# Substitutions in a nanobody against an archaeal flavin reductase family protein

The target is a flavin reductase family protein from a Hadesarchaea archaeon.

Target sequence: MKLDVAPERSYRLLYPRQIVLVGCCSPDGKPNALTIAWFMPLSMSPPLVGISVSPKRYSHSLIEQTGDFTVNIPTMDILEKVHLFGSVSGKNVEKFASLGLTAEKARLVKSPIVKECVAHLECRLTESLRTGDHTLFIGEVLAAYADERFFRNGKFDLKIFRGIYQVGGSEYATISEITKEVGKY

Starting nanobody, numbered sequentially along the chain: DVQLVESGGGSVQAGGSLRLSCAASGRTSSIFFAAWFRQAPGKEREFVVAIILSVGDPSYADSVKGRFTISVDNAKDTVYLQMNSLKPEDTAVYYCAARKPSSDLEEHDFYWGLGTQVTVSS

Predicted structure:
């Protein structure tokens, strides 16, 4: 028997979701980052990524004003810090120093990358679409790179990569190293 | 809610020491992050030190590294800041801050104390 879920809570059926840190900055260069679960690849050619951000978030205005952002892939060893980046506003507090992660200069965009993350996408904002109570920011990926210890042969090595996945609320999980390759004997 | 009360501020000569306390009361069992900030007259509030209680790995601002030490007494729900080799630049109101886990990734302010004055004279 399947339990009914109210449509306004239906997004919970799409969890667990991987979480990322979105790097951004003010026009005068003050760094910020925001933890989100609502992101996805949108296109391979051109390479596009989407992030869904509430206008209530301080980072929303920064992305609009500055016109770029970064996507940074965290691991379970920094889980508590990553949670705090999603639950503390950067409006009145400089998060990197306060919460113990490091902003580094990106290669091609104004927004910083997060040093402690194992992979980074540098994105130029190309379009914004209001999607109900959130804005879908669409970014073209100008640069993408990953720590070679964790990312090999076009994929993360689950023997050592412990990505962060939100189950719901403040509950998180990671992915097991158990894999199966279809069609290989 | 959580209430934070700082104590231990005062006046001291340059090179001296002070120890600040931040006592937490209320629903404290879920606090997992504590920090000290300071604000000098005419300046923005700045970060001094933070600690994630479950990890116990403090982060210090460069300006205080090696001189200040944060510590926690979980039995008393109290966070301390030992300030050594004080400089006139350390003169500020010192604020304690804390966070509880939220039920979702929603942004909330820190719980803040009322502050305690530290004055370092040359």
């Amino acid at each position: 028997m399947k339990l009914d879920v109210a449509p306004e809570r239906s997004y919970r059926l799409l969890y667990p979701r991987q979480i990322v840190l979105v790097g951004c900055c003010s026009p005068d260069g003050k760094p910020n980052a925001l933890t989100i679960a609502w992101f996805m690849p949108l296109s391979m050619s051109p390479p596009l990524v989407g992030i869904s951000v509430s206008p209530k978030r301080y980072s929303h205005s920064l992305i609009e004003q500055t016109g770029d952002f970064t996507v940074n892939i965290p691991t379970m060893d920094i889980l508590e810090k990553v949670h705090l980046f999603g639950s503390v506003s950067g409006k009145n507090v400089e998060k990197f120093a306060s919460l113990g992660l490091t902003a580094e200069k990106a290669r091609l965009v104004k927004s910083p990358i997060v040093k402690e993350c194992v992979a980074h996408l540098e994105c130029r904002l190309t379009e914004s679409l209001r999607t109900g109570d959130h804005t879908l920011f669409i970014g073209e990926v100008l640069a993408a790179y990953a720590d070679e210890r964790f990312f090999r042969n076009g994929k993360f090595d689950l023997k050592i990569f412990r990505g962060i996945y939100q189950v719901g609320g403040s509950e998180y999980a990671t992915i097991s190293e158990i894999t199966k390759e279809v069609g290989k004997y | 809610d959580v209430q934070l009360v700082e104590s231990g501020g005062g006046s001291v000569q340059a090179g001296g020491s002070l120890r600040l306390s931040c006592a937490a009361s209320g629903r404290t069992s879920s606090i997992f992050f504590a920090a000290w900030f300071r604000q000098a007259p005419g300046k923005e509030r700045e970060f001094v030190v933070a600690i994630i209680l479950s990890v116990g790995d403090p982060s210090y601002a460069d300006s205080v590294k090696g001189r200040f030490t944060i510590s926690v007494d979980n039995a008393k729900d109290t966070v301390y800041l030992q300030m050594n080799s004080l400089k006139p630049e350390d003169t500020a109101v010192y604020y304690c801050a804390a966070r509880k886990p939220s039920s979702d990734l929603e942004e909330h302010d820190f719980y803040w104390g009322l502050g305690t004055q530290v004055t370092v004279s040359s």

All structures and binding effects described here are computed rather than measured.

## S103Y

Applied to the starting nanobody, our first parent, S103Y is predicted to be detrimental to binding. Ser103 in CDR3 forms a backbone-to-backbone hydrogen bond with target Ser170. Tyrosine could in principle keep that bond, so its bulky ring may be the difficulty, but the variant has no reliable pose to inspect.

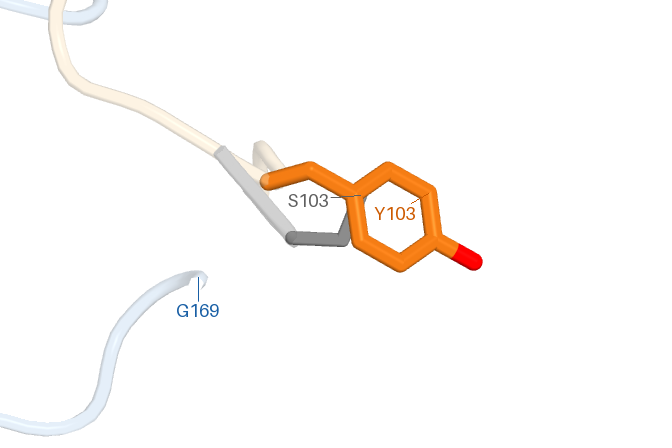
S103Y near target Gly169, overlaid on the parent's pose, with the old side chain gray, the new one orange and target residues blue. The close-ups each come from a single predicted structure, whose polar contacts are dashed; the text goes by what most predictions agree on, which may be fewer bonds.

## V55A+E107I+F110Y

With V55A+E107I+F110Y present, the binder's hold is expected to loosen. In CDR3, Glu107 forms salt bridges with target Arg57 and Lys95, and Phe110 rests against target Val88 and Val93. Val55 in CDR2 only grazes the target. Isoleucine cannot form salt bridges, a plausible cost, although the three effects cannot be separated.

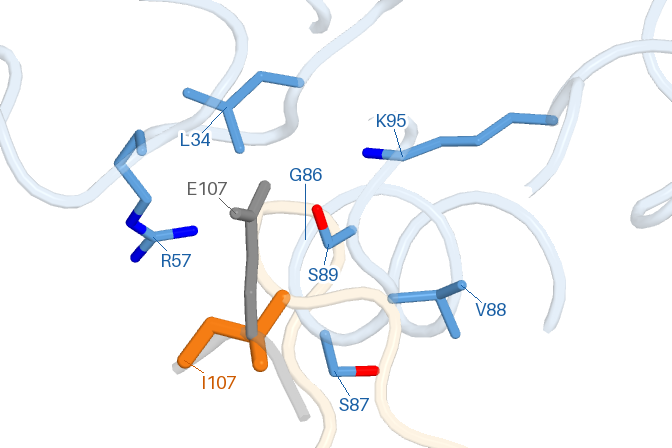
E107I overlaid on the parent's pose, with target residues including Arg57 and Lys95.

## S54E+V55F+P101V

S54E+V55F+P101V makes for a worse predicted binder. Ser54 in CDR2 hydrogen-bonds to target Glu80, which a glutamate might instead repel. Binder Val55 and Pro101 make only marginal contact. The variant cannot be placed confidently, and no single substitution can be blamed.

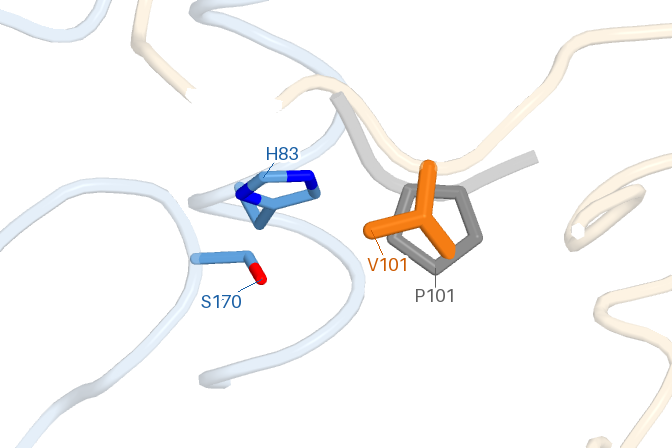
P101V beside target His83 and Ser170.

## F33L

Against the parent, the F33L variant loses on predicted affinity. Phe33 in CDR1 lies on target Leu84 and Leu99. Leucine is also hydrophobic, so the loss suggests that this patch needs the reach or flat face of a ring.

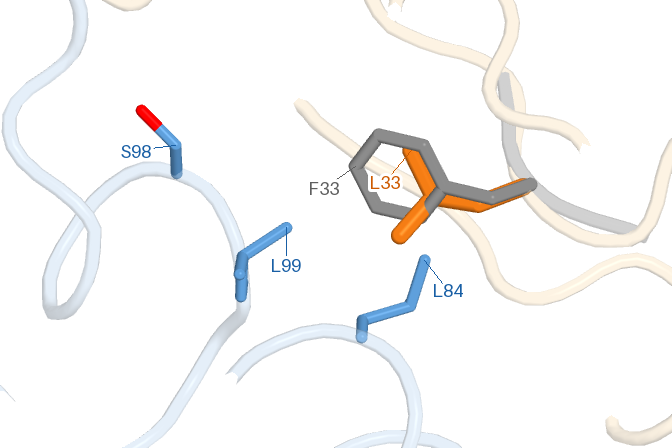
F33L overlaid on the parent's pose, with target Leu84, Ser98 and Leu99.

## F110M

F110M is predicted to harm binding. Binder Phe110 covers target Val88 and Val93, both in loops. Flexible methionine may cover them less well than a rigid ring, though its own contacts are uncertain.

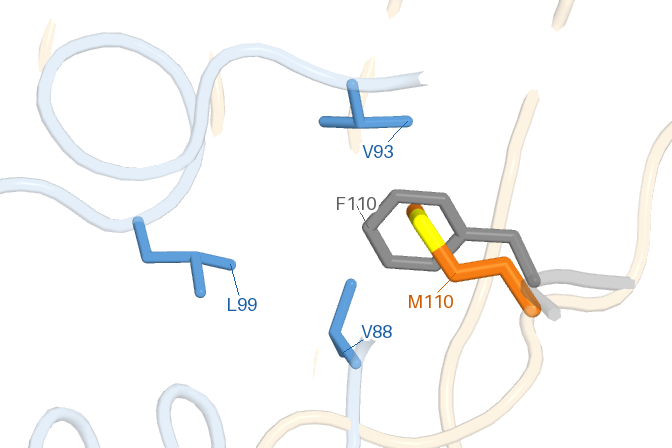
F110M overlaid on the parent's pose, with target Val88, Val93 and Leu99.

## F33G

With F33G, the modelled hold on the target loosens. Glycine removes the whole side chain that meets target Leu84 and Leu99. It probably leaves that patch uncovered and may also make CDR1 more mobile.

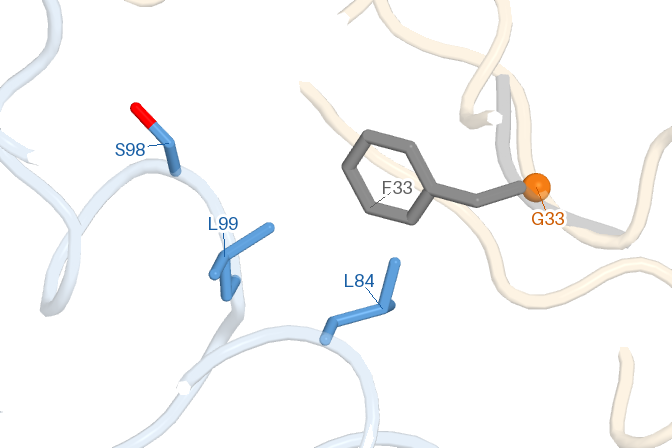
F33G overlaid on the parent's pose, with target Leu84, Ser98 and Leu99.

## F32S

F32S is predicted to make a worse binder. Phe32 in CDR1 leans on a helical stretch of the target, at Glu80, His83 and Leu84. Small, polar serine is unlikely to replace that packing.

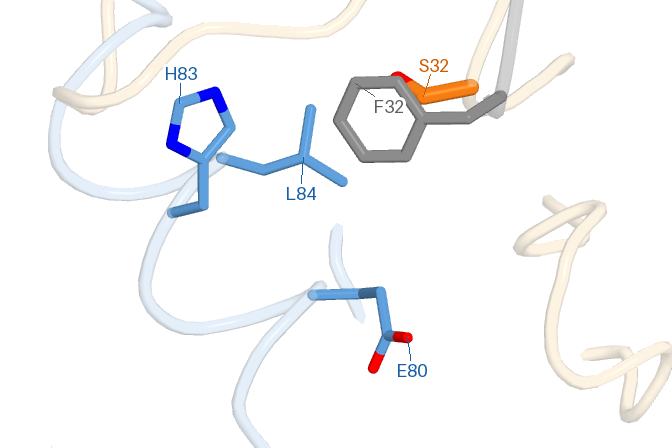
F32S overlaid on the parent's pose, with target Glu80, His83 and Leu84.

## F32S+V55F+E107D

The F32S+V55F+E107D variant loses to the parent on computed affinity. F32S is already unfavorable alone. In CDR3, aspartate keeps the charge of Glu107 but has less reach toward target Arg57 and Lys95. Without a dependable pose, we cannot tell whether this or V55F adds to the loss.

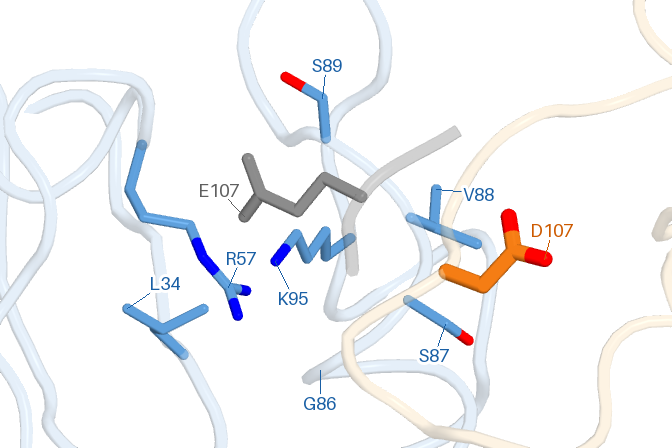
E107D overlaid on the parent's pose, with target residues including Arg57, Ser89 and Lys95.

## F33W+S102T+D104V

Applied to this binder, F33W+S102T+D104V is predicted to be detrimental. Tryptophan may be too large for the site on target Leu84 and Leu99. However, CDR3 also changes at Ser102 and Asp104, which lightly touch the target, so the cause remains open.

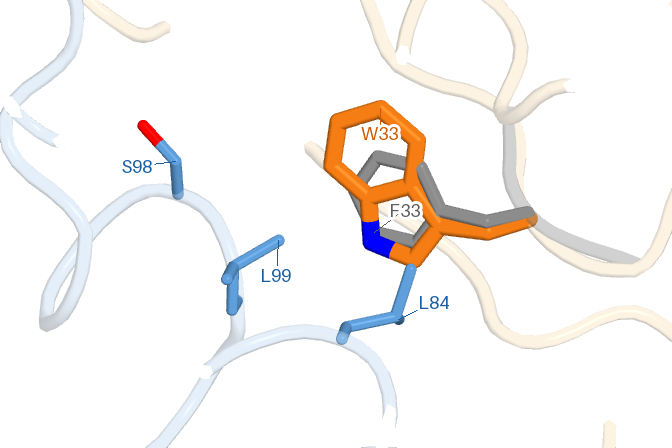
F33W overlaid on the parent's pose, with target Leu84, Ser98 and Leu99.

## R99V

With R99V present, the binder's hold is expected to tighten greatly. Arg99 in CDR3 contacts target Leu84 and Val88 and hydrogen-bonds to the backbone of target Ser87. Valine keeps only the Leu84 contact, but nearby residues gain: binder Ser102 packs against and hydrogen-bonds to target Ser87, and binder Asp104 forms a salt bridge with target Arg12.

A compact side chain may let the loop settle more closely, so we should judge a substitution by its neighbors' contacts as well as its own. This design becomes the parent.

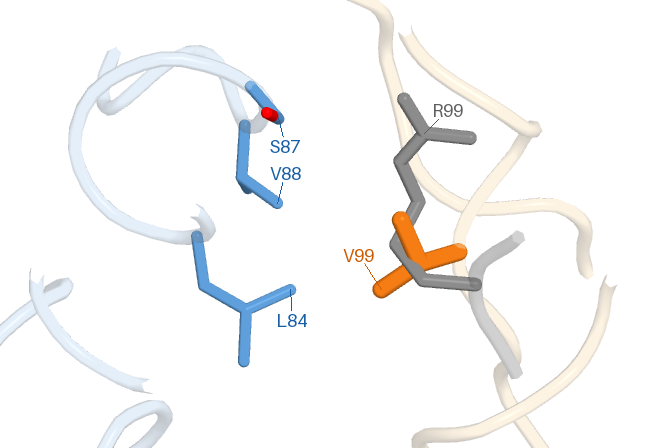
R99V with target Leu84, Ser87 and Val88.

## F33V

F33V makes for a much worse predicted binder. Valine still touches target Leu84 but no longer reaches target Leu99. Binder Val99 also loses target Leu84, and binder Ser102 loses its hydrogen bond to target Ser87. The CDR1 ring may therefore help position CDR3.

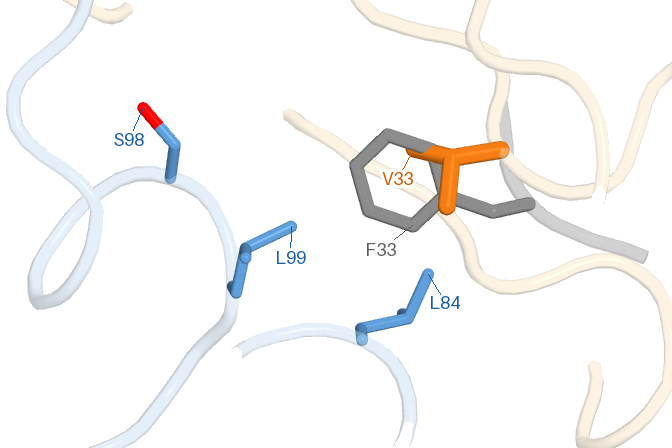
F33V with target Leu84, Ser98 and Leu99.

## D109G

Against the parent, the D109G variant loses heavily on predicted affinity. Asp109 in CDR3 only brushes target Ser89 and Asn92, and glycine makes no lasting contact. Elsewhere, binder Glu107 loses target Leu34, binder Trp112 loses target Val93, and binder His108 loses its backbone hydrogen bond with target Ser89. Aspartate seems to support the loop's shape.

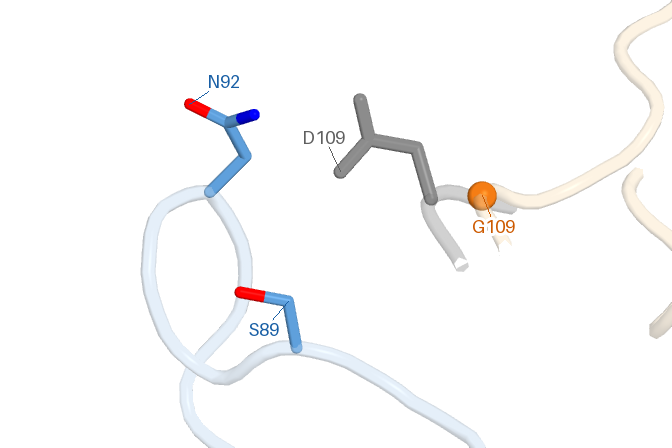
D109G with target Ser89 and Asn92.

## D109I

D109I is predicted to be strongly detrimental to binding. No trustworthy pose emerges to explain why. Since flexible glycine and branched isoleucine both fare badly, this part of CDR3 may depend on aspartate's charge or hydrogen bonding.

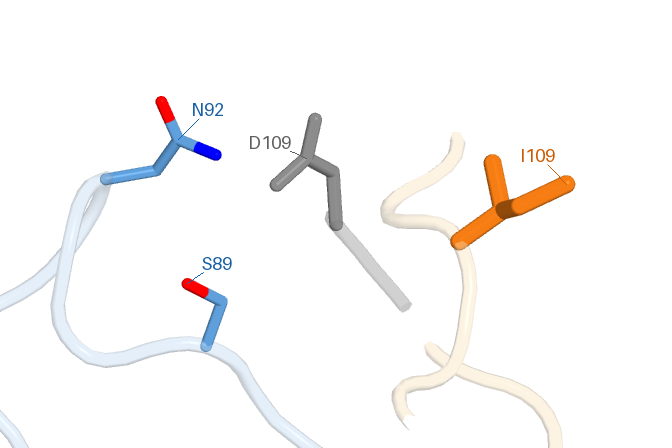
D109I with target Ser89 and Asn92.

## F33Y

With F33Y, the modelled hold on the target tightens. Tyrosine preserves the ring's packing on target Leu84 and Leu99 and adds a hydrogen bond to the backbone of target Ser98. Framework Phe37 also gains contact with that serine, while binder Glu107 stops packing against target Ser87. The added hydroxyl probably explains the gain. The parent now carries F33Y+R99V.

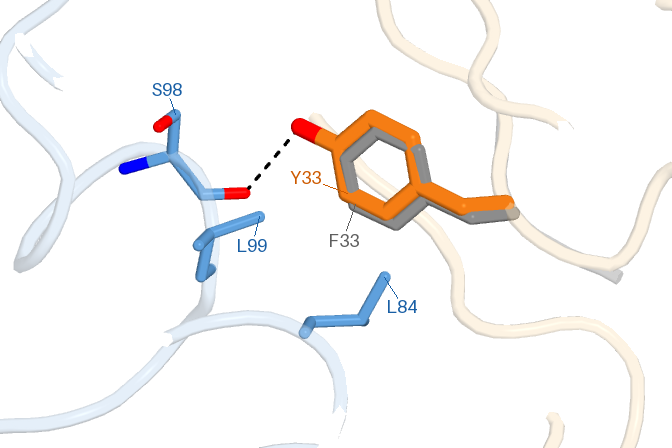
F33Y with target Leu84, Ser98 and Leu99.

## Y33H+S102N+S103L

Y33H+S102N+S103L is predicted to make a far worse binder. Histidine is shorter and more polar than tyrosine, and may satisfy neither the target's two leucines nor its Ser98 backbone. In CDR3, Ser102 sits against target Ser87 and Ser103 skims target Gly169, so larger residues might crowd there. No secure pose distinguishes these explanations.

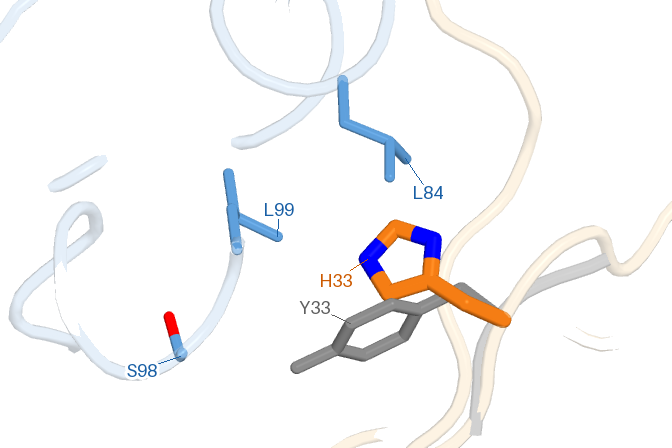
Y33H overlaid on the parent's pose, with target Leu84, Ser98 and Leu99.

## I52L+S103F+L105R

The I52L+S103F+L105R variant falls far behind the parent on computed affinity. Ile52 in CDR2 meets target Glu80, Lys81 and Leu84, while Leu105 in CDR3 nestles against target Thr35, Gly86 and Gln166. Arginine would bring length and positive charge near target Arg57. That could be costly, but so could either accompanying substitution.

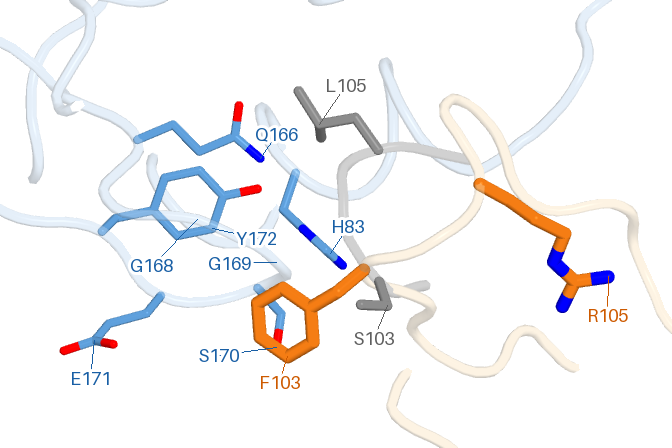
L105R and S103F overlaid on the parent's pose, with target residues including His83, Gln166, Gly169 and Tyr172.

## S103M

Applied to this parent, S103M is predicted to be roughly neutral for binding. Binder Ser103 hardly touches target Gly169, whereas methionine packs against it. An extra contact need not bring a benefit, perhaps because ordering a flexible side chain has a cost. The parent keeps serine.

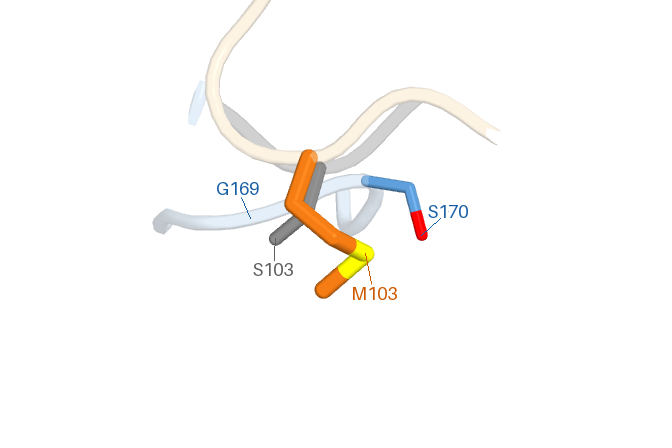
S103M with target Gly169 and Ser170.

## F32L+P101V+H108K

With F32L+P101V+H108K present, the binder's hold is expected to tighten. Leu32 in CDR1 keeps target Leu84 but gives up target Glu80. In CDR3, Val101 grazes target His83 and Ser170, where proline had no consistent contact. Binder Lys108 retains histidine's backbone hydrogen bond with target Ser87 but not that with Ser89.

Binder Ser102 trades its packing on target Ser87 for a backbone hydrogen bond to target His83. Binder Glu107 loses target Val88 and the salt bridge to target Lys95. These contacts do not readily explain the gain, and no substitution can be credited alone. All three are carried forward.

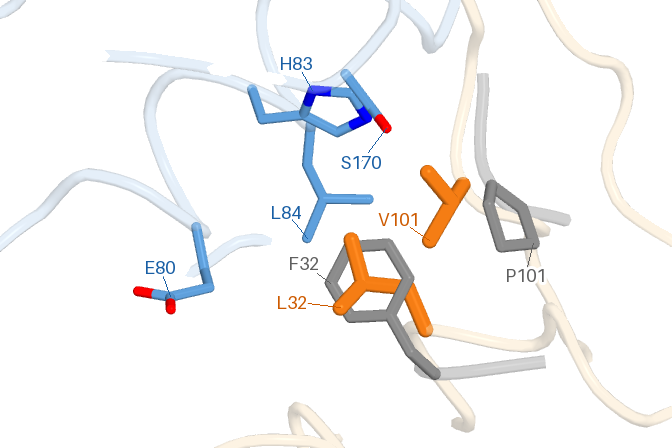
F32L and P101V with target Glu80, His83, Leu84 and Ser170.

## F32L+F33Y+R99V+P101V+H108K

The best design overall combines these five substitutions. It is predicted to bind far better than the starting nanobody, and its interface is modelled with confidence.

Final sequence: DVQLVESGGGSVQAGGSLRLSCAASGRTSSILYAAWFRQAPGKEREFVVAIILSVGDPSYADSVKGRFTISVDNAKDTVYLQMNSLKPEDTAVYYCAAVKVSSDLEEKDFYWGLGTQVTVSS

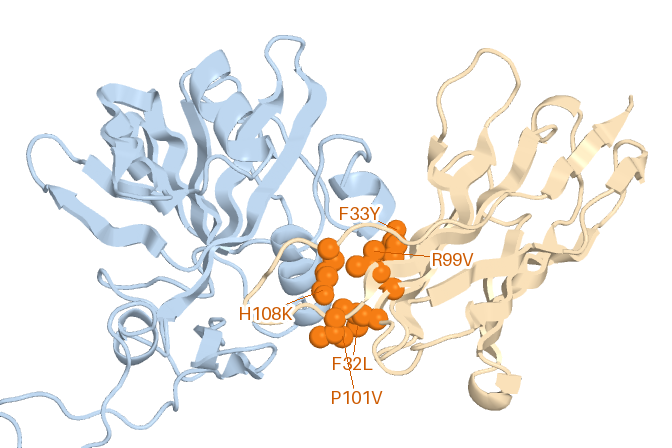
The final complex, with the target pale blue, the binder pale orange and side chains that differ from the start as orange spheres.

## What this target wants from a binder

The predictions favor hydrophobic cover around target Leu84, supplied by binder positions 32, 33, 52 and 99. At 99, compact valine is strongly preferred to arginine. At 33, tyrosine does best, spanning target Leu84 and Leu99 while bonding to the Ser98 backbone. Position 32 appears to accept phenylalanine or leucine.

In CDR3, the favored designs keep Leu105 against target Thr35 and Gly86, Glu107 beside target Arg57, and a backbone hydrogen bond from position 108 to target Ser87, although none of these positions is varied alone. The evidence is more direct for binder Phe110, which covers target Val88 and Val93, and for binder Asp109, which matters despite scant contact.

The predictions argue against small or aliphatic residues at binder position 33, serine at 32, methionine at 110, and glycine or isoleucine at 109. Extra bulk at 103 brings no predicted benefit in any design tried.